Side-chain preferences of an antibody Fv against a DUF86 domain-containing protein

A methionine lies amid arginines and aliphatic side chains on a largely helical face of the target, a DUF86 domain-containing protein from the Terrabacteria group. The binder modelled against this face is an antibody Fv. All structures and outcomes described here are computed predictions, and none has been checked by experiment.

Target sequence: MSKIDDLTRLKHIRDASERIIQFTEGRSRSDLDTDEMLALALVRLVEIIGEAANHISPDCQGNYSNIPWRQMIGMRNRLVHAYFDVDLDILWVVVSRNIPTVLGQITTVLAMLENQ

Starting design: VH: QVQLVESGGGLVQPGGSLRLSCAASGLSFIAINMNWVRQAPGKGLEWVSVIQYKGNINYADSVKGRFTISRHNSKNTLYLEMNSLRPEDTAVYYCARADWWPFWALDVWGQGTTVTVSS VL: DIQLTQSPSSLSASVGDRVTITCQASQDIDRDLNWYQQKPGKAPKLLIYDANTLHTGVPSRFSASGSGTDFTFTISSLQPEDIATYYCQHTDDYSPQWYTFGGGTKVEIK

Structure prediction before any mutation:
């Protein structure tokens, strides 16, 4: 039960991360100042990753302790200081630098689990 | 490649002044905090100052009022202006960056620049 | 003011030995503790952050644990290249305006 649920949540993280890569292709930090739809979409995708990571079992997190579970779970709280205030600098660093690394790590874990 | 290179160290008399620089390459200062950390000969590490990416600044009590941290984001350069220098300020001075991802740990360090305060 | 007390101040061990260093905070710091390695003549290098998370590229023989006030750093099998001084360090992960270092632990090979 827990292992099957973990696999599903890992796939959600992968899928949301891939969409972040797609949405940021050819973009720059300044695009977050002028394209509100892009910024809101990226915040939502980051929230999805955090929610999925938060529901990964403690056993799975322990087995793959090199994955930054606490950063992933806490990303949204670092981005949004109040309901009207988003830290676009942190958002840009997350989507442009941190999420590509997370995608690689999650893809490796999925490949390992699917070959068992 | 991310690199930090300090400069501006040297020999100065007590009461004198120095300005240290830290040139960053291979990184953007977006959401990056910058720190100065020093190490007296044969001693441990001592944090000196931080400037956060939003502009908040703090100092260790031992240097407050004498040292001023600043940065120039378009030049990717961090500064430490040191005044009223004392013999106990003698140390290797490191600049170090902090990124939110490792929870503001000091994940990149320069090689340091030596400040010697003596008569 | 948060103070960090490392123990021991120095140690000698043989290649292959398990090495343990402790760091005690003067008050509860949750998981906000990092570990650094400084080899002679070199700048410090981040090994572990957030109490127990290995930084990228750090060998798996390094590990750490703890929360609150008591923290432990372990080298499971000491190697010759691990000769260094090790420092614990604290900063708040939400408001990183103060950084505190422990006194350091010098590790030598017998």
């Amino acid at each position: 039960m827990s292992k099957i649920d973990d696999l599903t949540r890992l796939k959600h993280i992968r899928d949301a991360s891939e969409r972040i890569i797609q949405f940021t292709e050819g973009r720059s930090r300044s695009d977050l100042d002028t394209d509100e739809m892009l910024a809101l979409a990226l915040v939502r995708l980051v929230e999805i990753i955090g929610e999925a990571a938060n529901h990964i079992s403690p056993d799975c997190q322990g087995n793959y302790s090199n994955i930054p579970w606490r950063q992933m779970i806490g990303m949204r709280n670092r981005l949004v200081h109040a309901y009207f205030d988003v830290d676009l600098d942190i958002l840009w660093v997350v989507v442009s630098r941190n999420i590509p690394t997370v995608l690689g790590q999650i893809t490796t874990v999925l490949a390992m689990l699917e070959n068992q | 490649q991310v690199q930090l290179v300090e400069s501006g160290g040297g020999l100065v008399q007590p009461g004198g002044s120095l300005r240290l620089s830290c040139a960053a390459s291979g990184l953007s200062f977006i959401a990056i905090n910058m720190n100065w950390v020093r190490q007296a000969p044969g001693k441990g590490l001592e944090w000196v100052s931080v400037i956060q990416y939003k502009g908040n600044i703090n100092y260790a009590d031992s240097v407050k009022g004498r040292f001023t941290i600043s940065r120039h984001n378009s030049k990717n350069t961090l500064y430490l202006e040191m005044n009223s220098l004392r013999p106990e300020d003698t140390a290797v001075y490191y600049c170090a960056r902090a990124d939110w991802w490792p929870f503001w740990a000091l994940d990149v360090w320069g090689q340091g620049t030596t400040v010697t305060v003596s008569s | 003011d948060i103070q960090l007390t490392q123990s021991p101040s120095s140690l000698s061990a043989s290649v292959g030995d398990r090495v343990t260093i402790t760091c005690q905070a003067s008050q509860d710091i949750d998981r906000d503790l990092n570990w650094y390695q400084q080899k002679p003549g070199k700048a410090p290098k981040l090994l572990i952050y957030d109490a127990n998370t290995l930084h990228t590229g750090v060998p798996s023989r390094f590990s750490a644990s703890g929360s609150g006030t008591d923290f432990t750093f372990t080298i499971s099998s000491l190697q010759p290249e691990d000769i260094a001084t090790y420092y614990c360090q604290h900063t708040d992960d939400y408001s990183p305006q103060w950084y505190t270092f422990g006194g350091g632990t010098k590790v030598e090979i017998k």

Binder residues carry H: or L: for the heavy or light chain, and target residues have no prefix. Numbering runs sequentially along each chain and follows no antibody convention.

At the start, H:Trp100 and H:Trp101 of CDR-H3 both touch that methionine, Met75. CDR-H1 and CDR-H2 meet the target around Asp89 and Ile90, while the light chain faces Arg70, Gln71 and Arg78. Each variant is made from and compared with the current lead, initially the starting design.

(1) The variant H:W100F + H:F103Y + L:P96D alters CDR-H3 and CDR-L3. H:Trp100 touches Gln71, Met75, Arg78, Ile90 and Val94 and hydrogen-bonds to Asn98; H:Phe103 meets Arg70, Gln71 and Arg78; L:Pro96 has no lasting contact. Computed binding goes down. H:Phe100 loses Gln71 and Asn98, H:Tyr103 hydrogen-bonds to the Arg70 backbone, and L:Asp96 stays unengaged. H:Trp101 and L:Tyr49 also lose their hydrogen bonds to Gln71, which may contribute, though no single swap can be blamed.

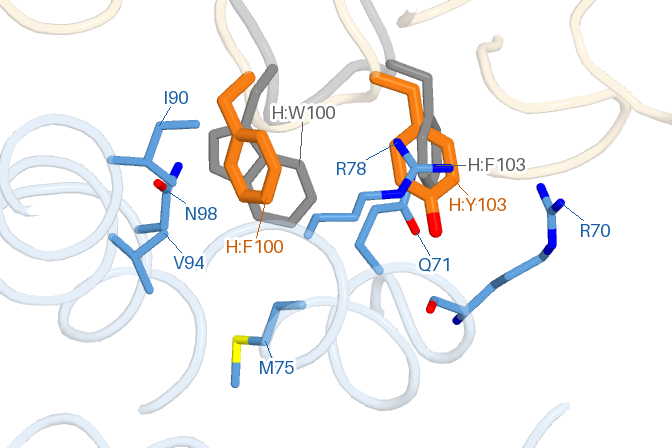
H:W100F + H:F103Y near Arg70, Gln71, Met75 and Arg78, with old side chains gray, new ones orange and target residues blue. The close-ups each come from a single predicted structure, whose polar contacts are dashed; the text goes by what most predictions agree on, which may be fewer bonds.

(2) In H:I30L + H:W100F + L:D93E, the same tryptophan is replaced along with H:Ile30 of CDR-H1, which rests against Arg29, Asp89 and Trp92, and L:Asp93 of CDR-L3, which pairs with Arg78. Predicted binding is essentially unchanged. H:Leu30 trades Trp92 for Val93, L:Glu93 keeps the salt bridge, and the hydrogen bonds to Gln71 and Asn98 disappear again. Either the smaller ring costs little or the accompanying swaps compensate.

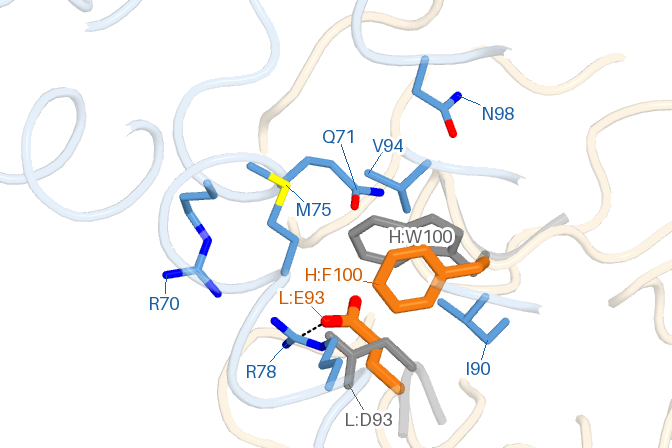
H:W100F + L:D93E with target residues Gln71, Met75, Arg78 and Asn98.

(3) H:A31H replaces a CDR-H1 alanine whose methyl group sits against Asp89, Ile90 and Val93. Predicted affinity falls sharply. Histidine retains only Val93, while H:Ile30 loses Arg29 and Asp89 and H:Tyr53 no longer rests on Asp87. New light-chain contacts do not make up the difference. The ring probably needs more room than this spot offers and displaces its neighbours.

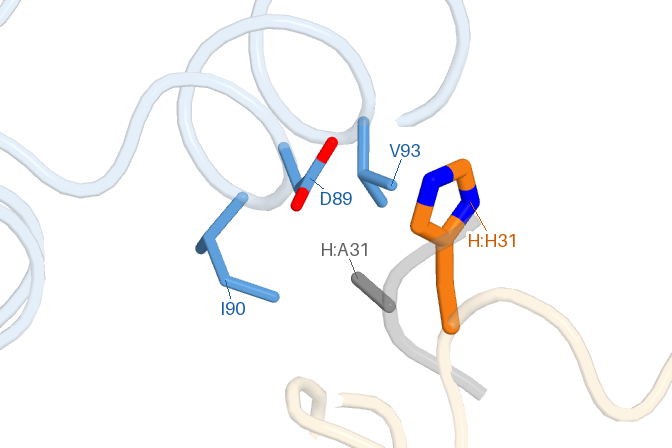
H:A31H beside target residues Asp89, Ile90 and Val93.

(4) H:A31I + H:F103W + L:R31T changes that alanine, the phenylalanine spanning Arg70, Gln71 and Arg78, and a CDR-L1 arginine lying against the like-charged Arg70. The result is a poorer predicted binder. H:Ile31 lacks the Ile90 contact, H:Trp103 exchanges Arg70 for Met75, and L:Thr31 only grazes Arg70. H:Ile30 and H:Tyr53 lose contacts much as in variant 3, suggesting that crowding at H:31 may outweigh any relief of charge repulsion.

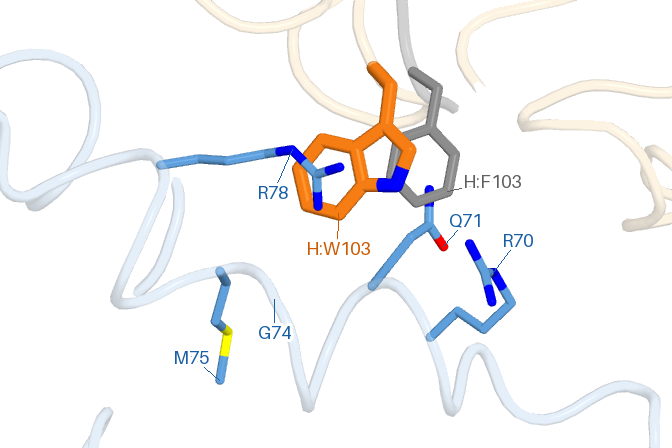
H:F103W among target residues Arg70, Gln71, Met75 and Arg78.

(5) H:I30L + H:P102F + H:F103Y revisits the isoleucine beside Arg29, Asp89 and Trp92 and the phenylalanine beside Arg70, Gln71 and Arg78, and replaces a CDR-H3 proline with no stable contact. Predicted binding is improved, and all three swaps pass into the current lead. H:Leu30 adds Val93, H:Tyr103 gives up Arg70, and H:Phe102 finds no regular partner. Extra nonpolar contact or an altered loop shape could be responsible, but the contributions cannot be separated.

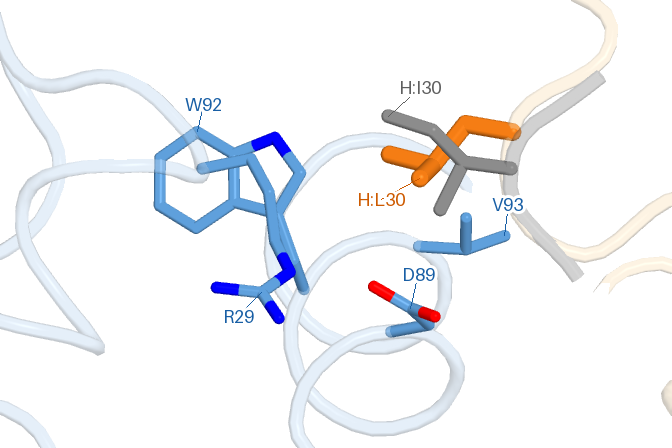
H:I30L with target residues Arg29, Asp89, Trp92 and Val93.

(6) L:D93F puts an aromatic ring in place of the aspartate that forms a salt bridge with Arg78. Computed binding holds level, and the swap is not kept. The ring lies against Arg78, and H:Trp100 reaches Leu79. These contacts may offset the lost charge pair, or the pair may be worth little.

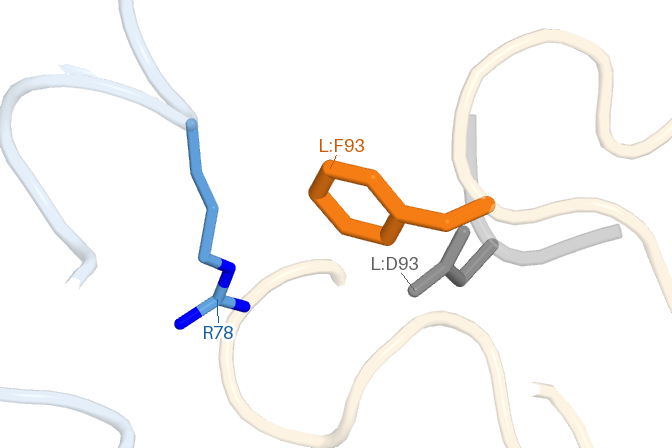
L:D93F next to target residue Arg78.

(7) H:W100R + H:W104D + L:Y49L exchanges three aromatic residues. In the current lead, H:Trp100 covers Met75, Arg78, Ile90 and Val94, H:Trp104 of CDR-H3 brushes Ile90, and the framework residue L:Tyr49 hydrogen-bonds to Gln71. A large predicted loss follows. The Fv cannot be placed reliably, so its new contacts are unknown. Introducing charges against a largely nonpolar patch is a plausible cause.

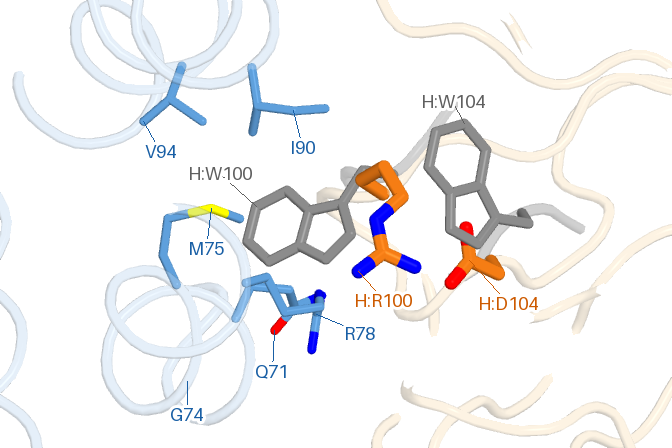
H:W100R + H:W104D with target residues Met75, Arg78, Ile90 and Val94.

(8) H:Y53V + H:Y103Q + H:W104I involves CDR-H2, where H:Tyr53 hydrogen-bonds to Asp87 and also lies along Asp89 and Ile90. H:Tyr103 meets Gln71 and Arg78, and H:Trp104 lightly touches Ile90. Computed binding goes down steeply, and no dependable model of the complex emerges. The smaller side chains presumably cannot replace the broad ring surfaces, although which ring matters most is unresolved.

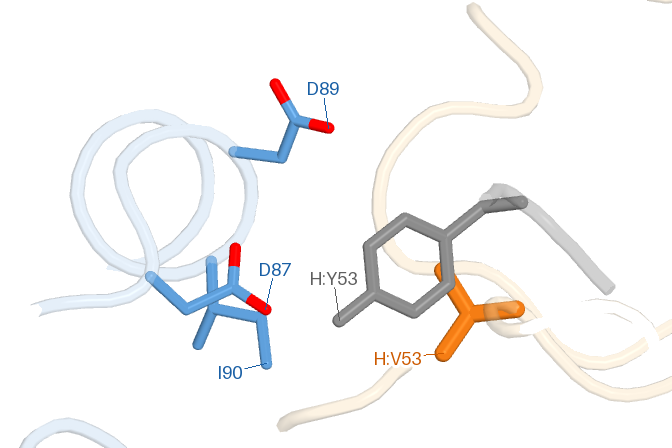
H:Y53V beside target residues Asp87, Asp89 and Ile90.

(9) H:I32N places an amide at a CDR-H1 position with no persistent target contact. Predicted affinity stays about the same, and the current lead stands. The asparagine just reaches the target's Arg97, probably too marginally to matter.

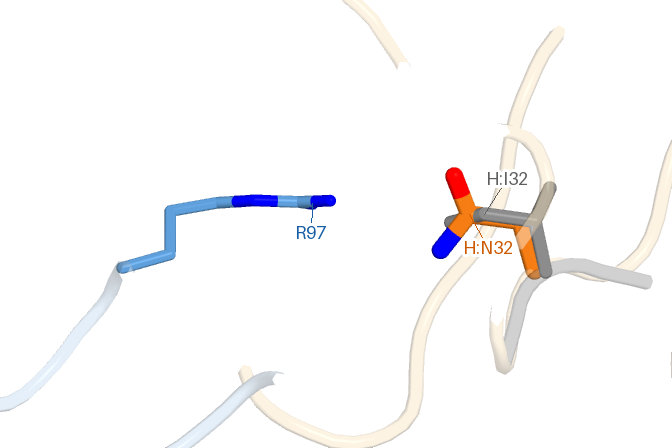
H:I32N near target residue Arg97.

(10) With L:D93I, a branched hydrocarbon replaces the aspartate paired with Arg78. There is no clear predicted gain or loss, so aspartate remains. Isoleucine makes no lasting contact in place of the salt bridge. Together with variant 6, this suggests that the bridge contributes little, as is common for charge pairs exposed to water.

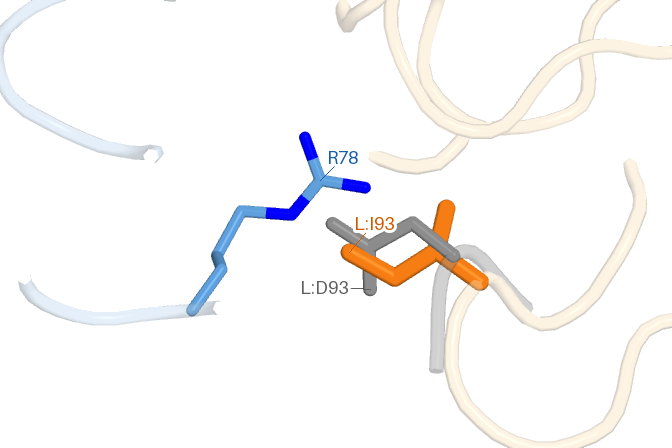
L:D93I next to target residue Arg78.

(11) L:Y94N replaces a CDR-L3 tyrosine that touches Arg78 in the starting design but has no stable contact in the current lead. Predicted affinity rises, and the swap is carried forward. Asparagine does not engage the target either, so the contacts leave the gain unexplained. An indirect effect on loop conformation is possible.

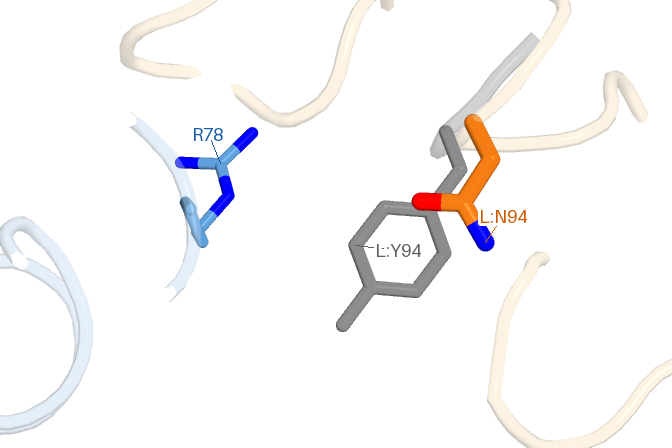
L:Y94N shown with target residue Arg78.

(12) H:L27V shortens a CDR-H1 leucine that skims the target's Arg97. Predicted binding is about unchanged, and leucine is retained. Valine settles more fully against that arginine, but this peripheral contact appears to add little.

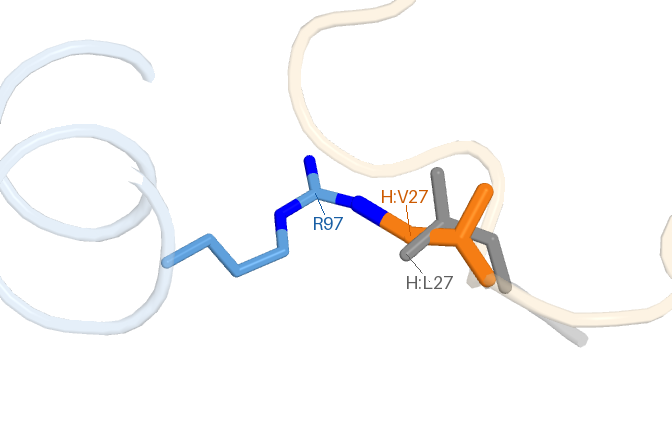
H:L27V near target residue Arg97.

(13) H:W100K acts alone on the tryptophan that now contacts Met75, Arg78, Leu79, Ile90 and Val94 and makes a backbone hydrogen bond with Arg78. Predicted binding is reduced. Lysine keeps that bond but loses Met75, Leu79 and Val94, and brings a positive charge close to Arg78. Poorer nonpolar coverage and repulsion probably both contribute.

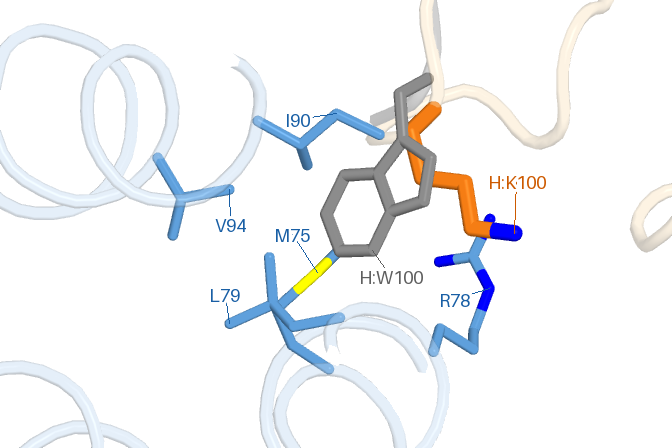
H:W100K among target residues Met75, Arg78, Leu79, Ile90 and Val94.

(14) H:A31R + H:W101Y + L:D93E changes the alanine against Asp89, Ile90 and Val93, the aspartate paired with Arg78, and H:Trp101. This tryptophan touches Pro68, Gln71, Met75, Val94 and Asn98 and forms a backbone hydrogen bond with Gln71. The variant is a far poorer predicted binder. Its placement is too uncertain for contacts to be assigned. Bulk at H:31 is a likely factor given variant 3, and the smaller ring at H:101 may add to the cost.

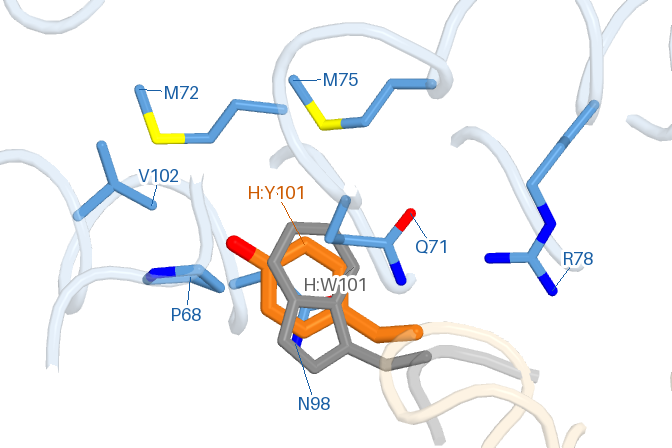
H:W101Y with target residues Pro68, Gln71, Met75 and Asn98.

(15) H:Y103F removes the hydroxyl from the ring resting on Gln71 and Arg78, restoring the starting residue. Computed binding scarcely moves, and tyrosine stays in the current lead. Phenylalanine keeps Gln71 and exchanges Arg78 for Arg70, while contacts of the neighbouring tryptophans shift. The hydroxyl seems dispensable here, making it an unlikely sole source of the gain in variant 5.

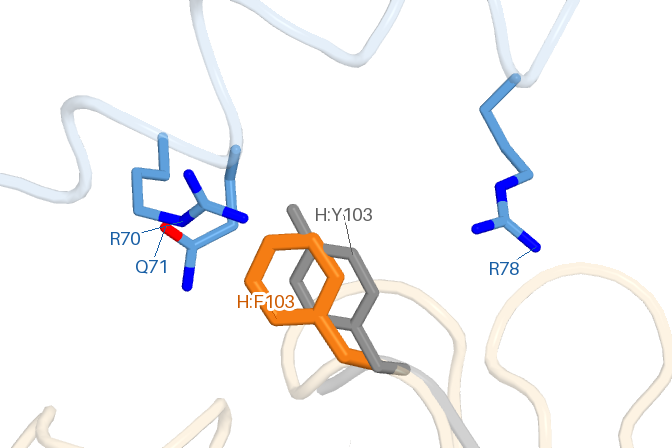
H:Y103F beside target residues Arg70, Gln71 and Arg78.

(16) H:W100Y substitutes a phenol for the indole lying across Met75, Arg78, Leu79, Ile90 and Val94. Predicted affinity falls. Tyrosine preserves most contacts but loses Leu79 and the backbone hydrogen bond with Arg78, and L:Asp50 sits less closely against Arg70. The larger indole probably fits this surface more completely.

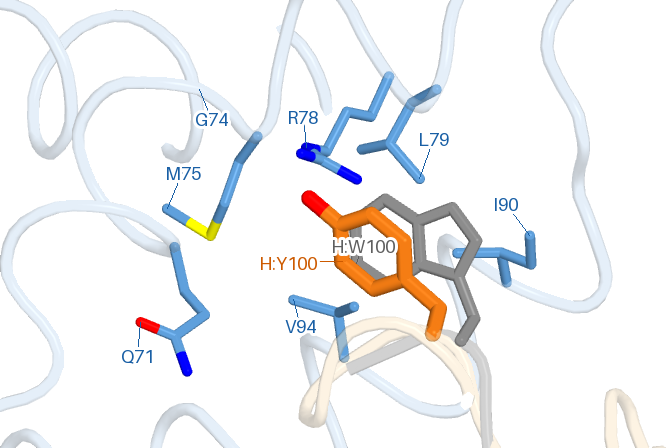
H:W100Y among target residues Met75, Arg78, Leu79, Ile90 and Val94.

(17) H:L30D introduces a carboxylate where leucine meets Arg29, Asp89 and Val93. Predicted binding is effectively unchanged, and the swap is not adopted. Aspartate keeps only a faint contact with Val93, while H:Tyr103 gains Arg70 and H:Arg97 is no longer close to the target's Arg97. Either these shifts compensate or the leucine contacts matter little.

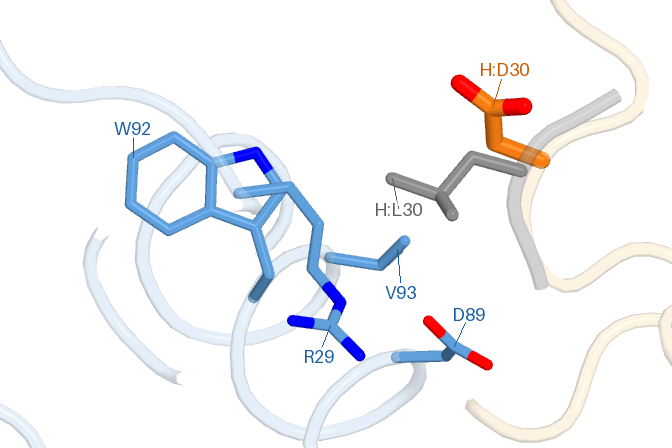
H:L30D with target residues Arg29, Asp89, Trp92 and Val93.

The best design overall is variant 11, which carries H:I30L + H:P102F + H:F103Y + L:Y94N. It is a far better predicted binder than the starting design, and its interface is modelled with confidence.

Final design: VH: QVQLVESGGGLVQPGGSLRLSCAASGLSFLAINMNWVRQAPGKGLEWVSVIQYKGNINYADSVKGRFTISRHNSKNTLYLEMNSLRPEDTAVYYCARADWWFYWALDVWGQGTTVTVSS VL: DIQLTQSPSSLSASVGDRVTITCQASQDIDRDLNWYQQKPGKAPKLLIYDANTLHTGVPSRFSASGSGTDFTFTISSLQPEDIATYYCQHTDDNSPQWYTFGGGTKVEIK

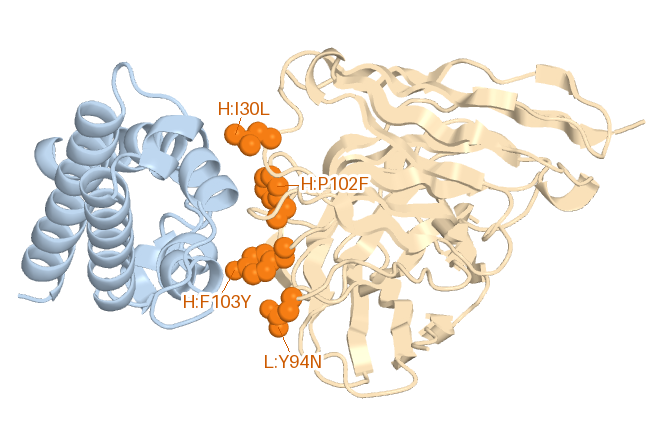
The whole final complex, with the target pale blue, the binder pale orange and side chains that differ from the start as orange spheres.

The predictions favor a binder that lays large aromatic side chains over the patch formed by Met75, Leu79, Ile90 and Val94. At H:100, tryptophan is preferred to tyrosine or lysine, and phenylalanine breaks even in only one combination. H:Trp101 extends the covered surface toward Pro68 and Asn98, while H:Tyr53 and H:Lys54 engage Asp87 and L:Tyr49 and L:Asp50 engage Gln71 and Arg70. These residues appear worth keeping, although none is tested alone. H:31 favors a small side chain, since every variant that enlarges the alanine is a poorer predicted binder.

Other positions allow more freedom. H:103 accepts phenylalanine or tyrosine, H:30 accepts leucine or aspartate, and L:93 does not need its salt bridge. Asparagine is favored over tyrosine at L:94 despite making no lasting contact, so loop residues beside the interface also deserve attention. The changes that the predictions discourage are bulk at H:31, positive charge at H:100, and the removal of several interface aromatics at once.